Recognition of a DUF1805 domain by a helical minibinder

A surface that mixes nonpolar side chains with exposed polar groups poses a double problem: a partner must cover the former closely while compensating the latter for any water it displaces. The site on this DUF1805 domain-containing protein is such a surface, with aromatic and aliphatic residues on strands and a helix, bordered by loops that offer hydrogen bonds.

The target sequence is: MAQVEVEINGKKEQGFEIPLPTAPLVGVYSSNGFVMCGYLNLSAAEKLGVSAAMVKGVKTVDDLLKASIQGMTKKAEEKGVKIGMTGKEALSLLS

The starting binder, 64 residues with three helices, is: SEAELDRNYAEAAKVMVPILRKLLGPMSKKQLYKGVKDLFSDVPDKKERRALVRHLRKVLAGMQ

The predicted pose of the binder on its target:
Amino acid sequence: MAQVEVEINGKKEQGFEIPLPTAPLVGVYSSNGFVMCGYLNLSAAEKLGVSAAMVKGVKTVDDLLKASIQGMTKKAEEKGVKIGMTGKEALSLLS
Amino acid sequence: SEAELDRNYAEAAKVMVPILRKLLGPMSKKQLYKGVKDLFSDVPDKKERRALVRHLRKVLAGMQ
Repeated sequence: MAQVEVEINGKKEQGFEIPLPTAPLVGVYSSNGFVMCGYLNLSAAEKLGVSAAMVKGVKTVDDLLKASIQGMTKKAEEKGVKIGMTGKEALSLLS
Repeated sequence: SEAELDRNYAEAAKVMVPILRKLLGPMSKKQLYKGVKDLFSDVPDKKERRALVRHLRKVLAGMQ
């Protein structure tokens, strides 16, 4: 199964948990940005101007929502995303 | 299995490409086509990295 529904700020957003051999590809997106697992290269996301944040060590969307933000692009930071907040808190700011 | 894995990559690409296009706004399809390689350059396994990027580019190429 690739897609999982998540409720953020009373809205249903889409998450994904895609089985890959090394580790699952996990992320959740909203209207104004997304949070993804450590497969995301933040330097590249910054250069492309994406509003994004990254967590590490997650295997499910639920893990991601509870995990601590380890980095974010400038656009995500401008929306209030900070290192150490939960993925859910970050997604609330990106909604 | 290889077929199941291929379907997983395809599904990932179908979810992610529209999101990236929406969030990047005016970015050209050409810029994103090149950019998806860099976005996932930290995927450590070469076979997984190449498969993911290939599927992302396939979906992107088919979009308007």

Every structure and every effect on binding described here comes from computation rather than experiment. Each candidate is built on, and compared with, the best design so far, called the template. All replacements are in the binder.

When P44K is introduced, the complex with the target is predicted to be tighter. The binder's loop residue Pro44 rests against target Tyr39, whereas the lysine has no lasting partner. Contacts shift along helix 1, where Glu11 gains target Ile18 and Ile19 gains target Phe34, while some neighboring contacts lapse. A more flexible loop may let the binder settle differently, but the local contacts do not explain the gain. This candidate becomes the template.

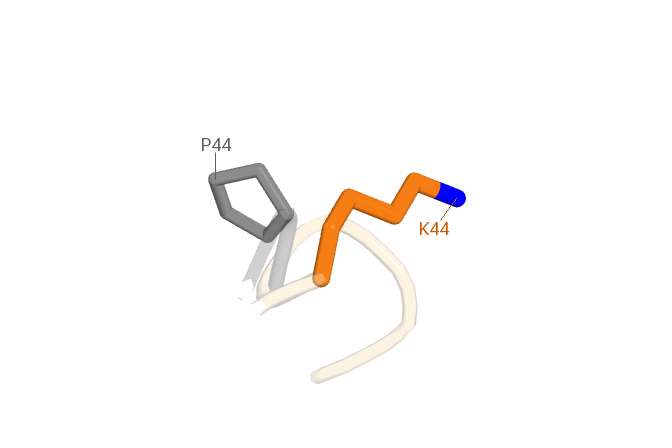
P44K with the old binder laid onto the new pose, the old side chain gray and the new orange; target residues, blue in close-ups, are too distant to be drawn. The close-ups each come from a single predicted structure, whose polar contacts are dashed; only those that persist from model to model count as bonds in the text.

Following E11D and V17I, the binder is expected to hold the target more tightly. In helix 1, the shorter Asp11 keeps a hydrogen bond to the backbone of target Met1, gives up that to Ala2, and lies against Met1 as well as Ile18. Binder position 17 stays clear of the target with either side chain. Neither replacement can be credited alone, and both are carried forward.

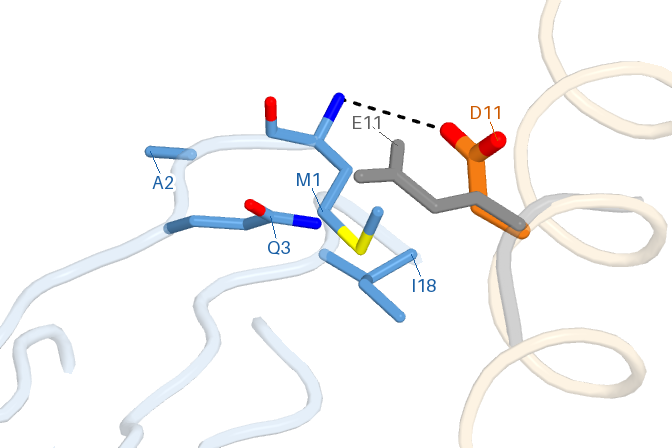
E11D with target Met1, Ala2, Gln3 and Ile18.

For I19S, the prediction is that binding is down. Binder Ile19, on helix 1, spans the target's aromatic strand residues Phe16, Tyr29 and Phe34, but serine reaches only Tyr29. A small polar group probably covers these rings too poorly, and the template keeps isoleucine.

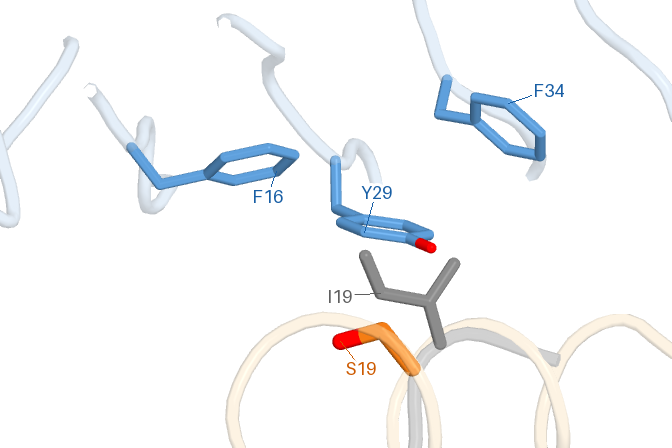
I19S with target Phe16, Tyr29 and Phe34.

In the presence of V15W and I19V, modelled binding appears greatly diminished. Binder Val15, on helix 1, meets target Met1 and Phe16, and tryptophan extends to Gln3, Gln14 and Tyr29 as well. Meanwhile binder Val19 falls short of target Phe16. The indole may be too bulky to sit comfortably, although this pair does not separate the two effects. A wider footprint need not mean a better fit.

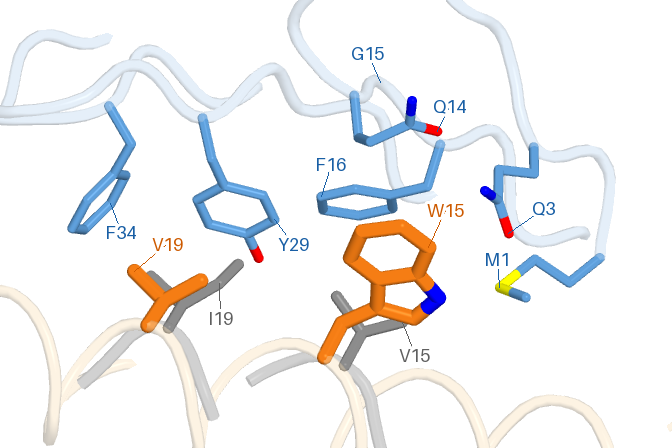
V15W and I19V with target Met1, Gln3, Gln14, Phe16, Tyr29 and Phe34.

When V15W is introduced with G35M, the predicted complex is much weaker. Here the tryptophan only grazes target Ile18 and Tyr29, and binder Ile19 loses target Phe16. Met35, on binder helix 2, makes fuller contact with target Leu48 than glycine does. Tryptophan is common to both large losses, which casts suspicion on bulk at position 15 without isolating it.

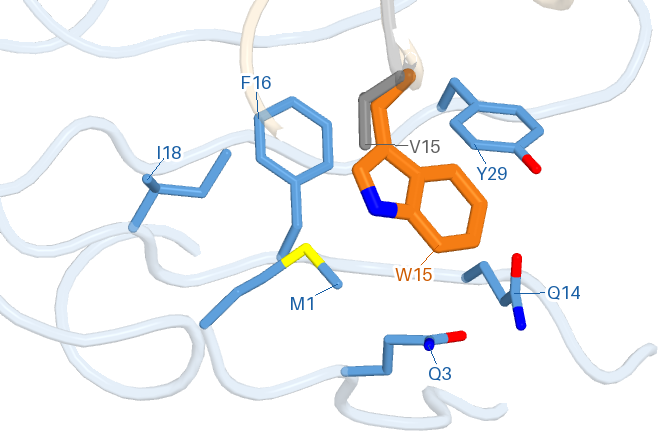
V15W with target Met1, Phe16, Ile18 and Tyr29 among the residues drawn.

Following L24F and E48W, the binder is expected to bind less tightly. Phe24, at the end of helix 1, retains the leucine's contacts with target Leu48 and Val50 and adds Gly49. On helix 3, Glu48 lies against target Pro21, while tryptophan moves to the target's Leu20 and Tyr39. Losing a polar side chain beside this loop may be costly, but either aromatic replacement could be responsible.

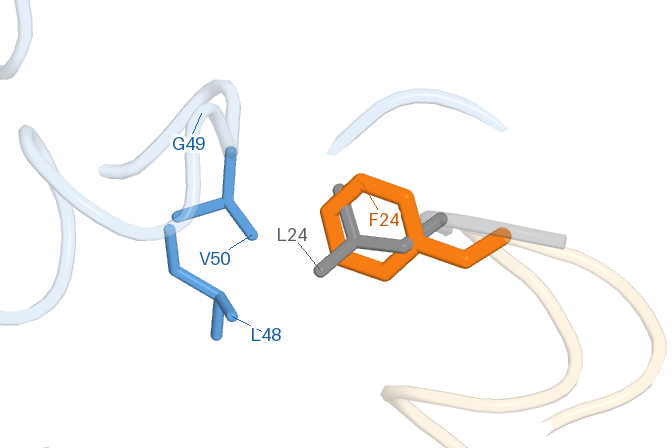
L24F with target Leu48, Gly49 and Val50.

For Q64N, predicted binding is essentially flat. The binder's C-terminal residue has no persistent contact with the target in either form, so shortening its amide side chain would be expected to matter little. The template is unchanged.

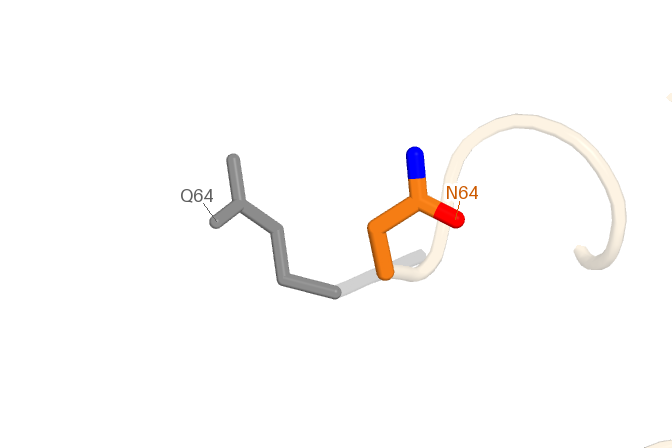
Q64N, with no target residue near enough to be drawn.

In the presence of Y9W and M16V, computed binding appears unaffected. Both lie on helix 1. Trp9 meets target Leu20 as tyrosine does, while Val16 keeps only a marginal version of the methionine's contact with target Met36. Both positions seem to allow some latitude, unless opposing effects cancel. Neither replacement is kept.

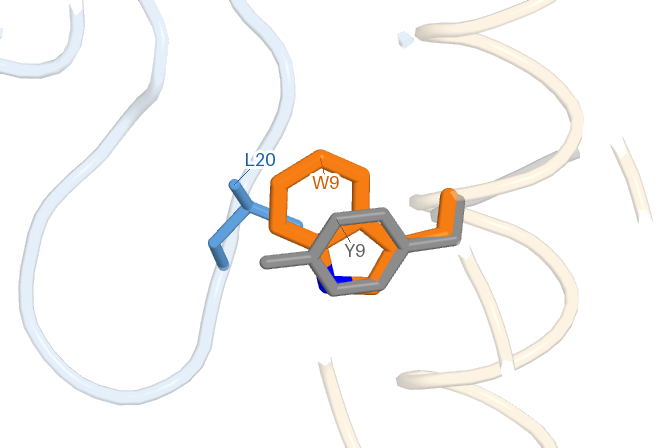
Y9W with target Leu20.

When I19A and L23H are introduced, the complex is predicted to be far weaker. Binder Ala19 retains target Tyr29 but loses Phe16 and Phe34. A helical turn away, binder Leu23 covers target Asn32, Gly33 and Phe34; histidine leaves the latter two, meets Val50, and hydrogen bonds to the backbone of Ser31 and Ser51. Both replacements thus withdraw from target Phe34, and the new polar bonds apparently cannot make up for the lost nonpolar contact.

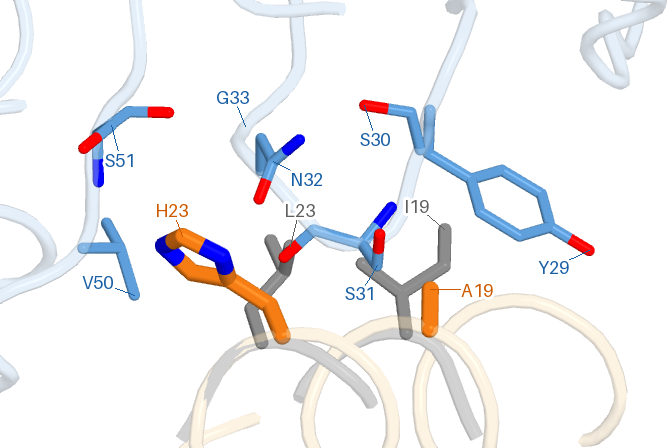
L23H and I19A with target Tyr29, Ser31, Asn32, Gly33, Val50 and Ser51.

Following N8W and G35P, the binder is expected to bind much less tightly. Asn8, on helix 1, hydrogen bonds to the backbone of target Pro19. Tryptophan lies along the target's Pro19, Leu20 and Pro21 without forming that bond. Binder Pro35 contacts target Leu48, but proline lacks the backbone NH that helices use and may strain helix 2. Either change could account for the loss.

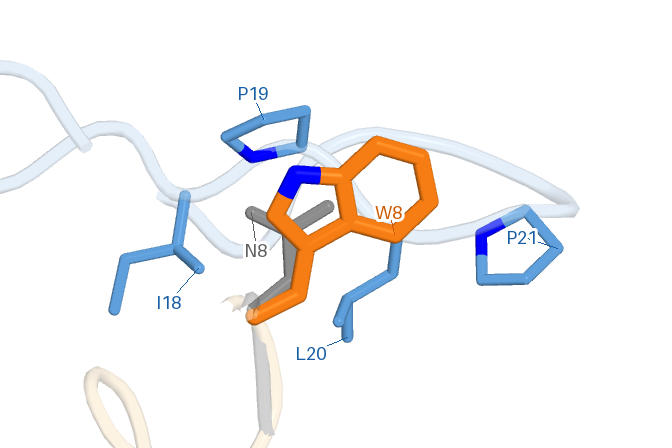
N8W with target Ile18, Pro19, Leu20 and Pro21.

For A12Q, predicted binding is sharply down. Ala12, on binder helix 1, only brushes target Ile18 and Leu25. Glutamine reaches target Pro19, while binder Asn8 loses its close fit against target Ile18 and Pro19, and binder Asp11 loses its hydrogen bond to target Met1. The alanine is probably valuable for being small, allowing its neighbors to approach the surface.

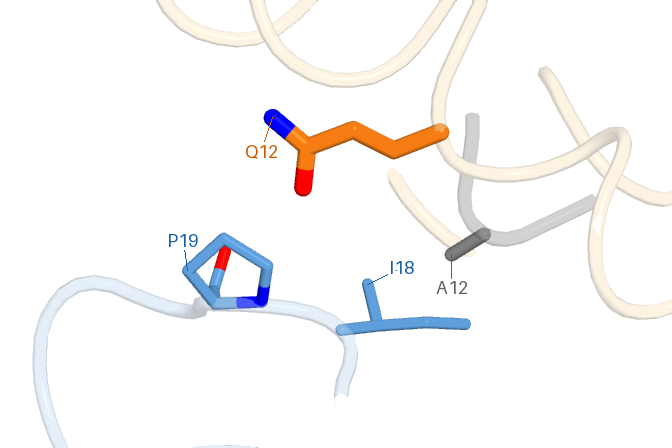
A12Q with target Ile18 and Pro19, the old binder laid onto the new pose.

In the presence of K22Q, modelled binding appears unchanged. Lys22, on binder helix 1, leans against target Ser31, whereas glutamine hydrogen bonds to the backbone of the adjacent Ser30. The exchange seems roughly even at this polar edge, and lysine stays.

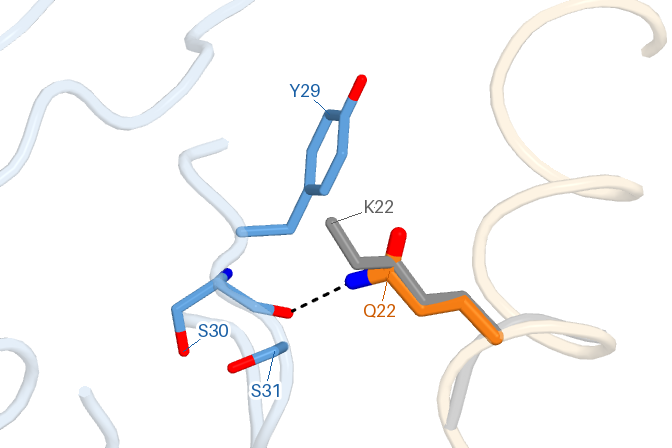
K22Q with target Tyr29, Ser30 and Ser31.

When L24K and D42N are introduced, the predicted complex is about as tight as the template's. Binder Lys24 preserves the contacts with target Leu48 and Val50, presumably through its methylene groups. It adds a hydrogen bond to the Leu48 backbone, which repulsion from nearby target Lys75 may offset. In the binder's loop, Asn42 hydrogen bonds to target Asn41 just as aspartate does. The pair is not adopted.

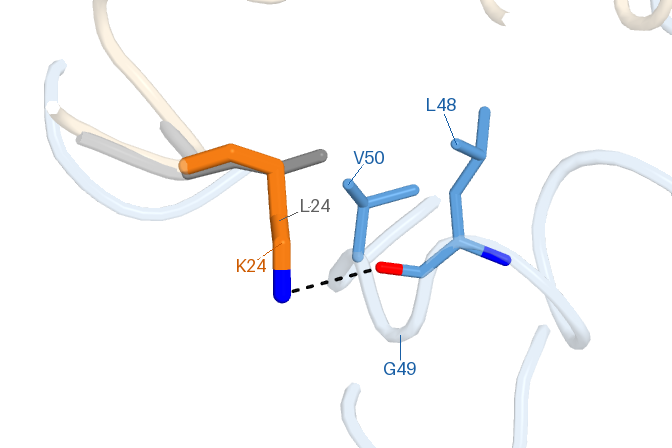
L24K with target Leu48, Gly49 and Val50.

Following P18T and H55Q, the binder is expected to bind more tightly. Pro18, within helix 1, makes no sustained contact, but threonine rests on target Tyr29. Binder Lys22 also gains that ring, binder Met16 gains target Phe34, and some contact with target Met1 is lost. Position 55, on helix 3, remains off the interface. Removing a helical proline while covering an aromatic ring is a plausible explanation, though P18T is not tested alone. Both replacements enter the template.

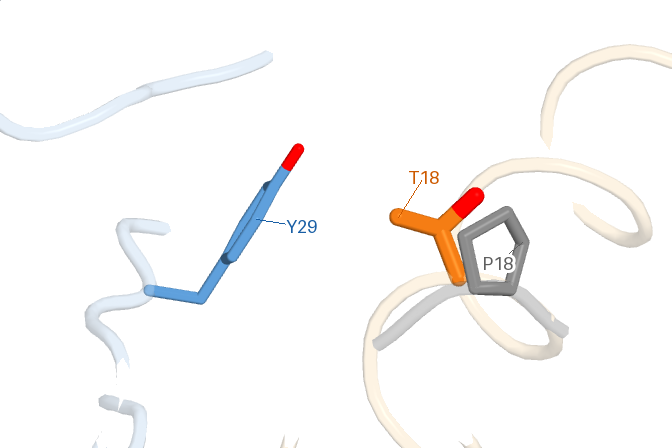
P18T with target Tyr29.

For L20G, the prediction is that binding is far down. Binder Leu20 has only glancing contact with target Leu48 and Val50, and glycine has none to speak of. So small a direct loss suggests an indirect cause: glycine favors helices poorly and removes bulk that may support nearby side chains. Consistent with this, binder Met16 loses target Phe34 and Met36.

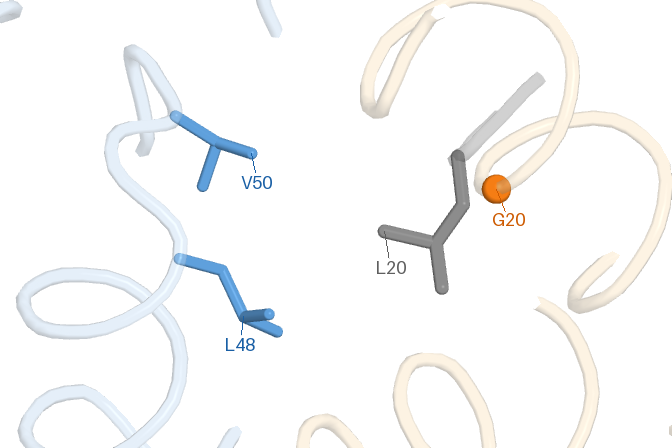
L20G with target Leu48 and Val50.

In the presence of I19F and S41N, computed binding appears diminished. Binder Phe19 meets the same aromatic residues as isoleucine, but neighboring Thr18 loses target Tyr29, perhaps through crowding. In the binder's loop, replacing Ser41 removes a hydrogen bond to target Asn41. The cost cannot be divided between the two replacements, and neither is kept.

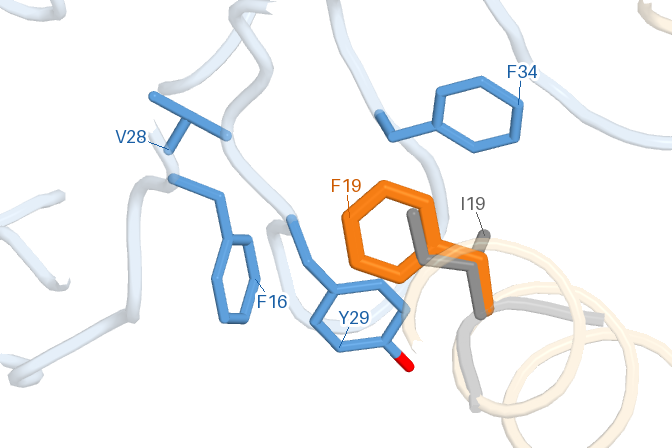
I19F with target Phe16, Val28, Tyr29 and Phe34.

When A3E and L23Q are introduced, the complex is predicted to be little different in strength. Position 3, early in helix 1, stays out of contact. Binder Gln23 gives up target Asn32 and Gly33, keeps Phe34 and Val50, and hydrogen bonds to the Ser51 backbone. Unlike the earlier histidine, it remains against target Phe34, which may be why a polar residue is tolerated. The template stands.

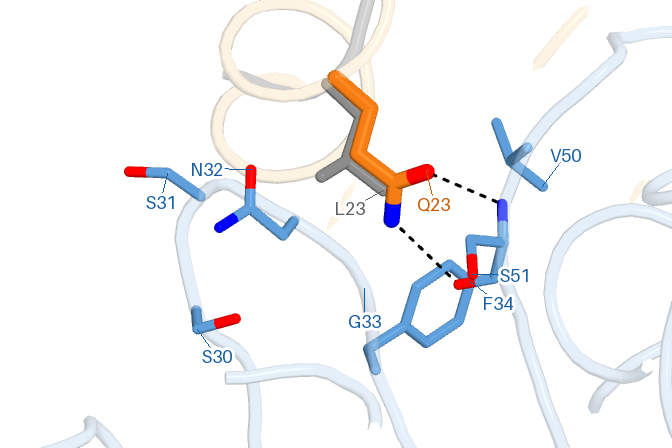
L23Q with target Asn32, Gly33, Phe34, Val50 and Ser51.

Following Y9S and I19V, the binder is expected to bind about as tightly as the template. Ser9 keeps only a trace of the tyrosine's contact with target Leu20. Binder Val19 loses target Phe16 but, unlike serine or alanine, holds Phe34 along with Tyr29. This tolerance points further toward tryptophan as the main liability in the earlier pairing of V15W with I19V, although the template has since changed. Neither replacement is adopted.

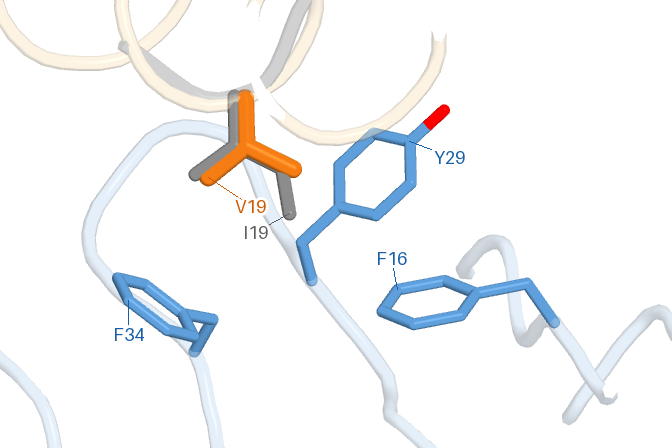
I19V with target Phe16, Tyr29 and Phe34.

The best design of the series carries P44K, E11D, V17I, P18T and H55Q. It is predicted to bind far better than the start, and its interface is modelled with confidence.

Its sequence is: SEAELDRNYADAAKVMITILRKLLGPMSKKQLYKGVKDLFSDVKDKKERRALVRQLRKVLAGMQ

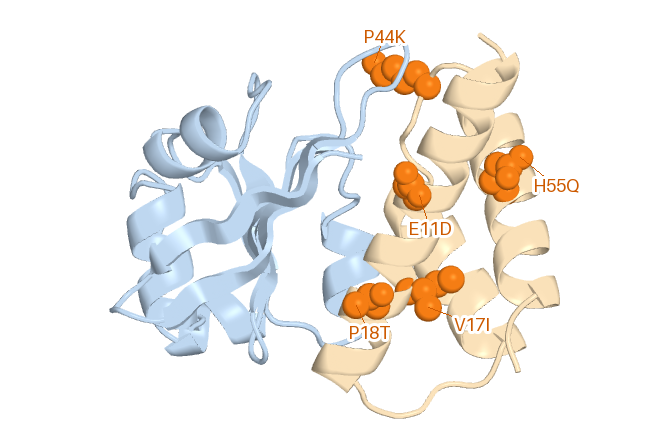
The whole final complex, with the target pale blue, the binder pale orange and the side chains that differ from the start as orange spheres.

The predictions favor a binder that lays a helix closely across the target's Phe16, Tyr29 and Phe34. Binder position 19 is best served by a branched aliphatic side chain, isoleucine or valine, and position 23 by one that still reaches target Phe34, such as leucine or glutamine. Around them, the favored binder has a small Ala12, a compact Val15, a supporting Leu20, and threonine rather than proline at 18, the preferences at 15 and 18 being inferred from paired replacements.

At the margins, the favored design offers polar partners: Asn8 for the backbone of target Pro19, Ser41 and Asp42 for target Asn41, and Glu48 for target Thr22 and Tyr39. Binder Asp11 lies against target Met1 and Ile18, binder Leu39 covers the target's Ala44, Ala45 and Leu48, and binder Phe40 meets target Leu25 and Tyr39, though positions 39 and 40 are never varied. Lysine is preferred to proline at binder position 44, while positions 3, 9, 22 and 64 appear permissive. The predictions argue against serine at 19, glycine at 20 and a long side chain at 12, and, less directly, against tryptophan at 8, 15 or 48.